Student: The target is a DUF5615 domain-containing protein: MKFLLDDNVPYSVKKWFQKKGLEAVKLFEIGLKGADDETIYRYAIENGFAVITLDLDFGYLFLKFQKGTIIVLRPHRSIPDEIVCLLERSVEVIQEKEGLIVVKPDMSR

The starting minibinder is: MKVEKETVNGVDLFPMTKELLALYMREFDRLVAERGGEEYTDELETEILKELWRRYAELVDAASQ

Co-folded model of the target and the binder:
């Protein structure tokens, strides 16, 4: 699985993916910085990317297209350490999935 | 119908199931028929999809409480 990192995902998260040996691309690397969400998702579907985003509203595009993979990360705070914490704990399971997935810290802890 | 949750290593994953997607798409069709009829537009479609998405997001938030 290869990942397309939305603009709201810090660049240090791409570095974390590289350390894990996973393919991750920031939007600026493919000329999509500042593009609207539908343009981003169409590109992701056509090129076999799973989108990673912090924007909950990105998810309506899964209802629209009914295909592809969107991972919505919802950390307690939208800072690099908490984003990486979610990914460290979940990326192996995420790679086995497709479709729309919302990822949150377990609130019972 | 309720959202599915999978917990791994202190992280909750909420994958949208095929059953729930089908439910939301039936509701989409109903709302389009109710609000649009022959005046269906891309703007109406987007507004309905965002409304349904927000309903799902609220279920996810409730399930994570």

Tutor: Every structure and binding outcome here is computed, and none is measured.

Student: Does L52→G cost us anything in binding?

Tutor: Yes, predicted binding falls sharply. Both residues only graze the target's L63, but the binder's V11, M25 and Y56 each lose a contact. Glycine probably destabilizes helix 2, where it sits.

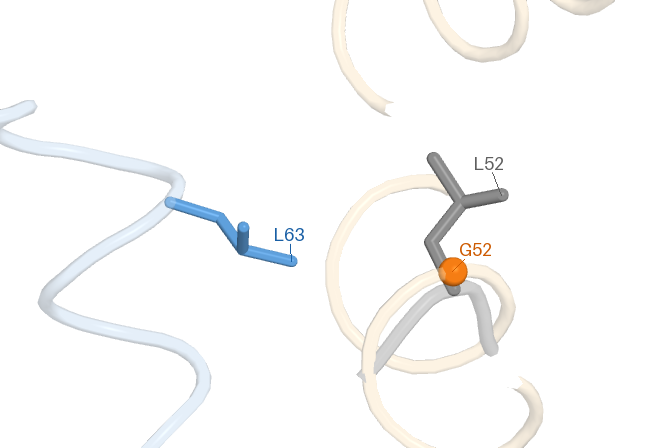
L52→G near target L63, with the old side chain gray, the new one orange and target residues blue. Only one of the repeated predictions is pictured each time, with dashes for its possible hydrogen bonds; a bond that most other predictions lack is treated as absent in the text.

Student: With W53→I/A57→K, does the binder hold on any differently?

Tutor: Yes, its modelled hold is far weaker. On helix 2, W53 hydrogen-bonds to the target's L56 backbone and lies against L56, D57, G59, Y60 and L100, while binder A57 touches L56. Neither replacement keeps a steady contact, and the binder shifts. Either mutation could be responsible.

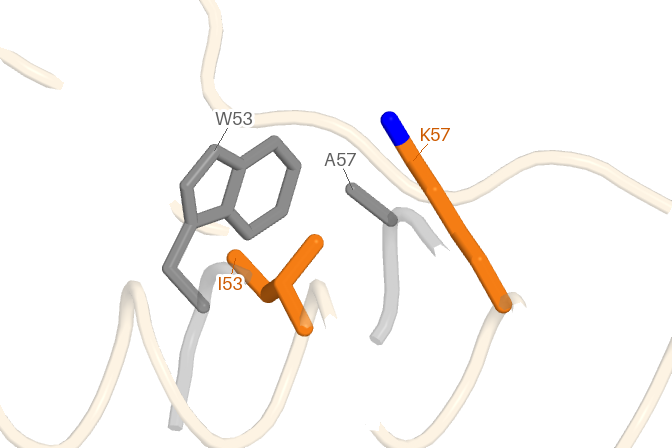
W53→I/A57→K, with the old binder overlaid on the new pose.

Student: Suppose we introduce K50→R. What happens?

Tutor: Predicted binding stays put. Both long, positive side chains reach from helix 2 to the target's Y60.

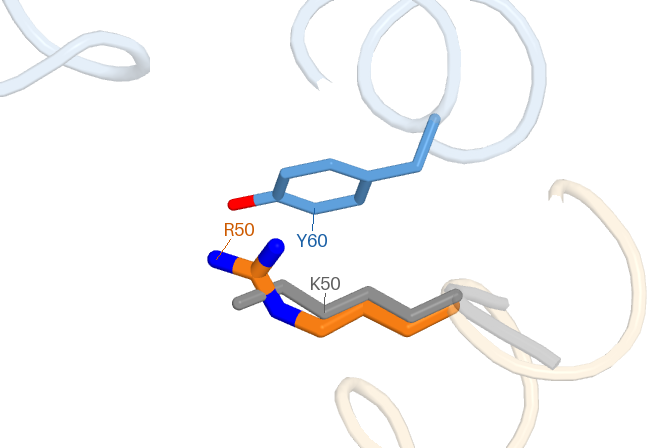
K50→R beside target Y60.

Student: Does D12→Q help or hurt?

Tutor: It helps predicted binding, so this variant becomes the parent sequence. On strand 2, D12 puts a negative charge beside the target's D106. Glutamine probably relieves that repulsion. It keeps the D106 contact and the backbone pairing with target K104, and adds a hydrogen bond to the target's P105 backbone.

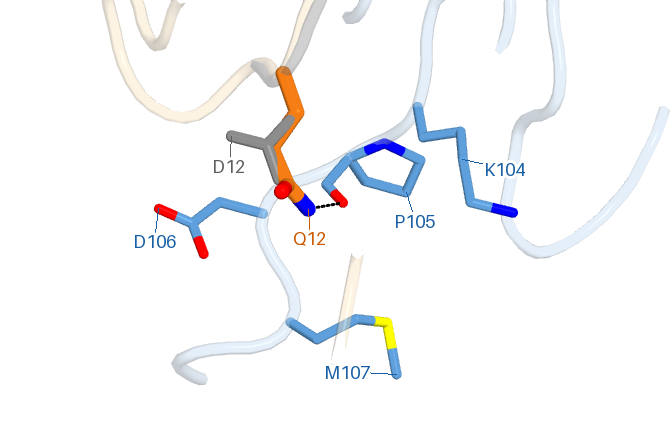
D12→Q with target K104, P105, D106 and M107.

Student: How would you describe the impact of L49→K/A57→E?

Tutor: Strongly negative, in the prediction. L49 nestles among the target's Y60, L63 and K64, whereas lysine forms a salt bridge with target D57. Position 57 of the binder leaves target L56 and only brushes K104, and the binder shifts. Charges seem ill suited to this largely hydrophobic patch, though the two effects can't be separated.

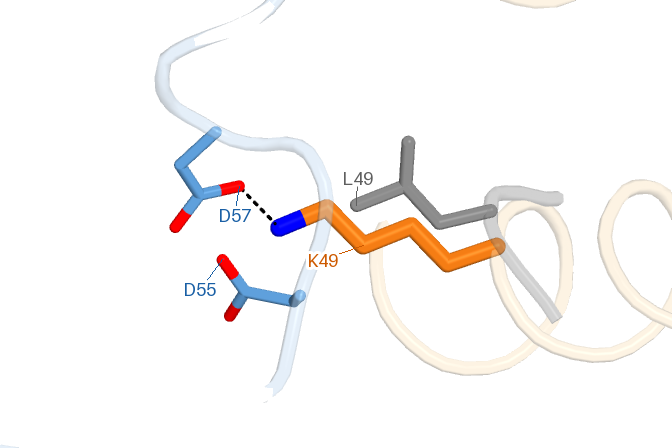
L49→K near target D55 and D57, with the old binder overlaid on the new pose.

Student: Does M25→I cost us anything?

Tutor: No, computed binding holds. On helix 1, isoleucine meets the target's L63 and Q66 as methionine does. Without a gain, the parent sequence stays.

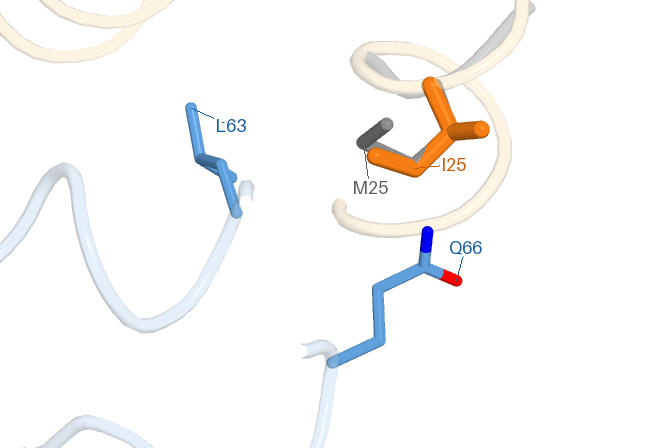
M25→I beside target L63 and Q66.

Student: If we swap in K50→F/V60→M, does the hold change?

Tutor: Not really, as modelled. These helix 2 positions still touch the target's Y60 and V102, respectively, with mixed gains and losses elsewhere. Both seem to tolerate a different nonpolar surface.

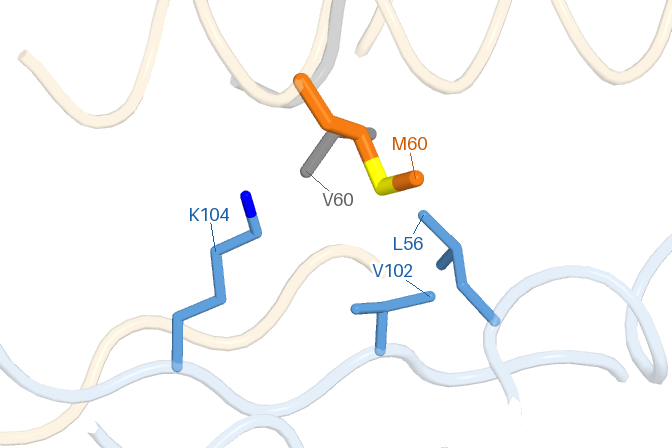
V60→M with target L56, V102 and K104.

Student: What happens if we introduce P15→V/S64→D?

Tutor: Predicted binding decreases. On strand 2, valine reaches the target's K97 and I101, where proline makes little contact. On helix 2, position 64 trades target K104 for M107. The binder's V11 and F14 also lose contact with target S90 and V102, respectively. The strand may sit less well, but neither mutation can be singled out.

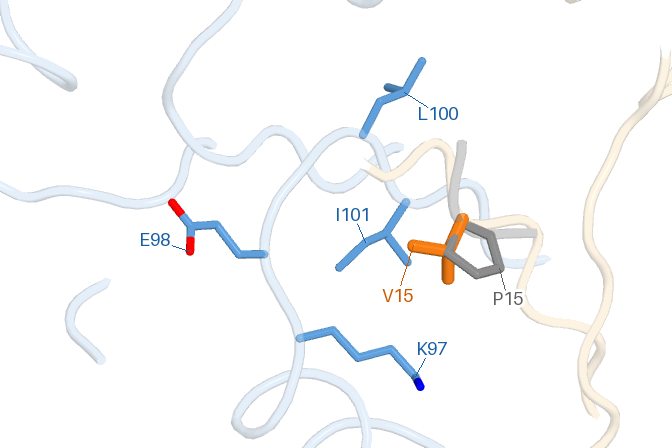
P15→V with target K97, E98, L100 and I101.

Student: Does S64→L help or hurt?

Tutor: It hurts predicted binding badly. Leucine touches the target's K104 as serine does, but binder Q12 loses its bond to target P105, and binder V11 leaves target S90. A bulky hydrophobic group may not suit this helix end, though the contacts hardly explain so large a drop.

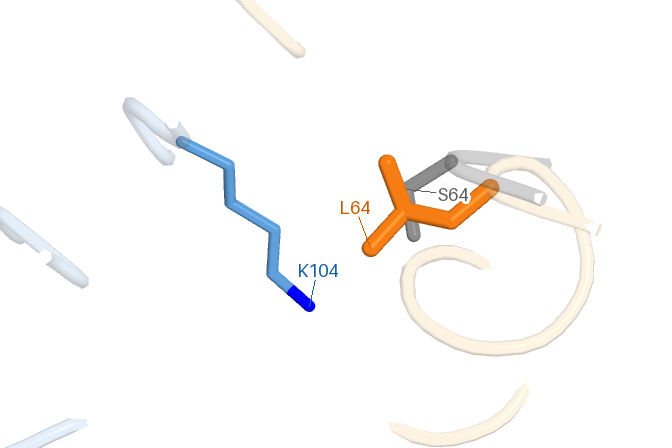
S64→L beside target K104.

Student: What is the impact of N9→R?

Tutor: Negligible, the prediction suggests. This loop residue loses its hydrogen bond to the target's R89 backbone but still rests against R89, so that bond appears dispensable.

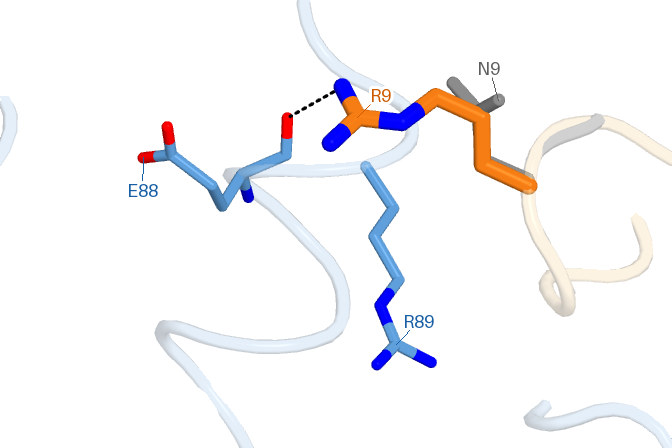
N9→R near target E88 and R89.

Student: Is there a cost to P15→Y?

Tutor: No, binding is expected to hold. Tyrosine leans on the target's K97 and I101 more than proline does, but losses at binder V11 and Q12 may offset that. Proline stays.

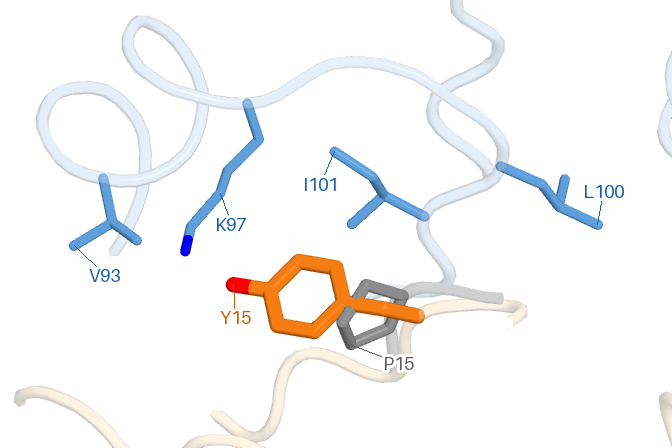
P15→Y with target V93, K97, L100 and I101.

Student: Does the S64→F variant hold on any differently?

Tutor: Yes, its predicted hold weakens. The contact with target K104 remains, while binder V11 and Q12 suffer the same losses as with leucine. Small, neutral serine seems the better fit.

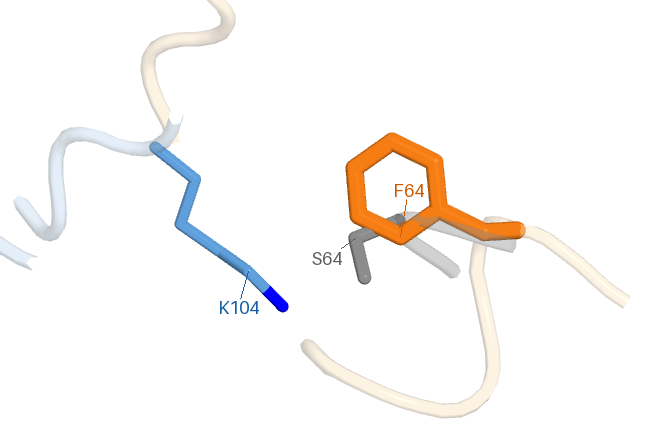
S64→F beside target K104.

Student: Suppose we introduce Y56→L. What follows?

Tutor: Computed binding decreases steeply. Either residue only skims the target's L100, yet the binder's L13 leaves target V93 and V103 for I101. The tyrosine on helix 2 may brace the fold and so position the strand.

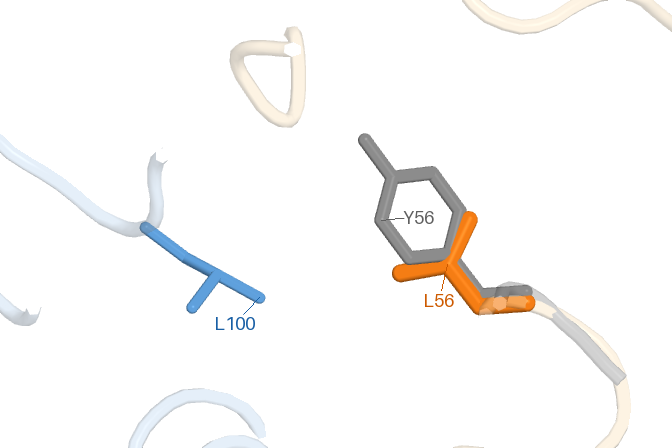
Y56→L near target L100.

Student: Does M25→L/E45→L help or hurt?

Tutor: Neither, by prediction. Position 25 keeps target Q66 but loses L63, and position 45 on helix 2 gives up a faint contact with target K64. Those contacts look expendable.

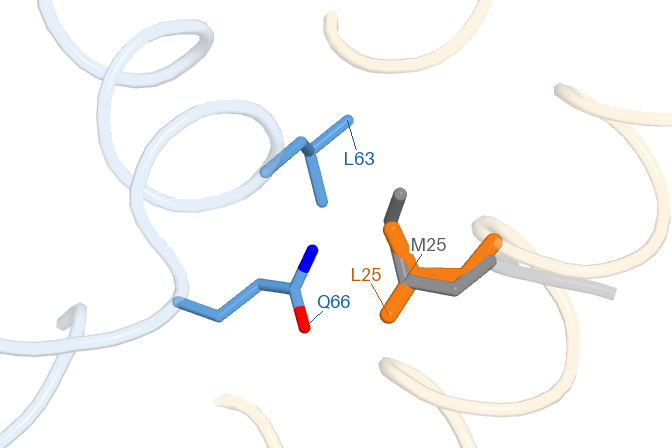
M25→L with target L63 and Q66.

Student: How would you describe the impact of V60→S/Q65→R?

Tutor: Strongly negative for modelled binding. Serine loses valine's contact with target V102 and scarcely reaches K104, while the binder's last residue only brushes target M107 either way. Lost hydrophobic packing is a plausible cause, since the variant with methionine at 60 holds up, but the arginine may contribute.

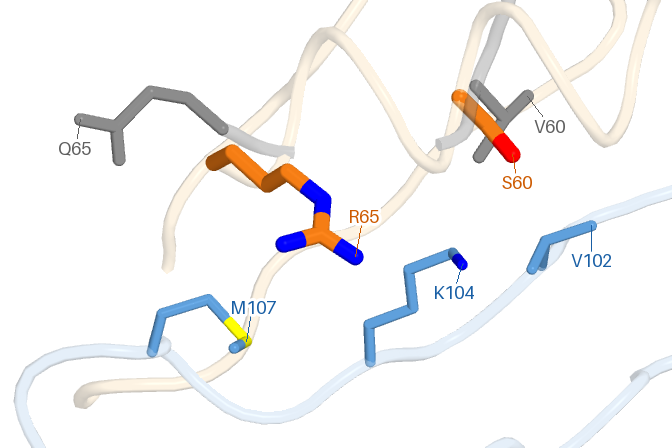
V60→S/Q65→R with target V102, K104 and M107.

Student: Does E6→I/W53→V cost us anything?

Tutor: No, it gains predicted binding and becomes the parent sequence. On strand 1, isoleucine replaces a salt bridge to target K97 with packing against it. Valine gives up tryptophan's hydrogen bond to target L56 and its L100 contact, but still touches L56, G59 and Y60 and adds L63. The binder's L13 also moves onto target I94 and I101. Neither mutation earns the credit alone, but tryptophan is evidently not essential here.

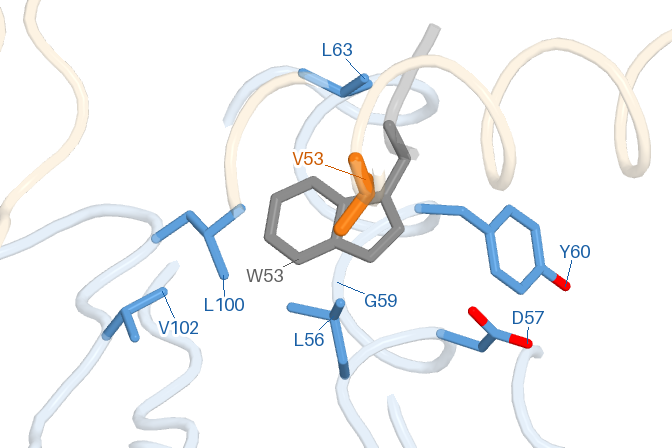
W53→V among target L56, D57, G59, Y60, L63, L100 and V102.

Student: Which design comes out best overall?

Tutor: The one carrying E6→I/D12→Q/W53→V, predicted to bind far better than the start, with a confidently modelled interface: MKVEKITVNGVQLFPMTKELLALYMREFDRLVAERGGEEYTDELETEILKELVRRYAELVDAASQ

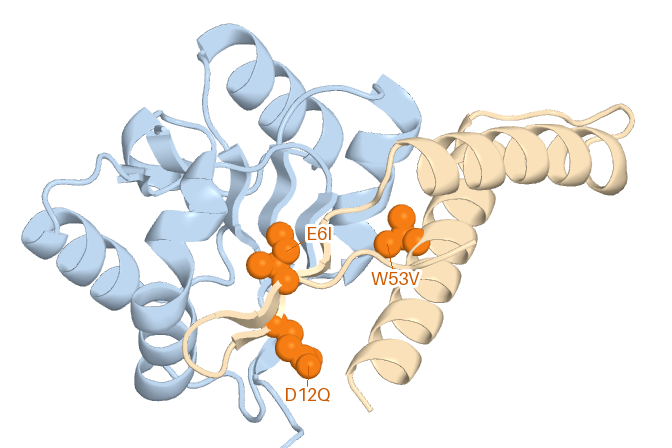
The final complex, with the target pale blue, the binder pale orange and the side chains changed by E6→I/D12→Q/W53→V as orange spheres.

Student: So what does this target want from a binder?

Tutor: The predictions favor backbone pairing, with binder positions 10, 12, 14 and 16 bonding to target D106, K104, V102 and L100, respectively. Neutral glutamine suits position 12 better than aspartate, and the binder's nonpolar V8, V11 and L13 cover the target helix spanning L86 to I94.

They also favor hydrophobic helix faces: binder L21, M25, L49, V53 and A57 over the target's patch around L56, Y60 and L63, and a nonpolar residue at 60 against target V102. Salt bridges from binder R54 and D61 to target D57 and K104 flank that packing.

Binder positions 9, 15, 25 and 50 tolerate some change. The predictions argue against glycine at 52, leucine in place of Y56 and bulky hydrophobic residues at 64. Charges at 49 or 57 and serine at 60 also look unfavorable, though that evidence comes only from paired mutations.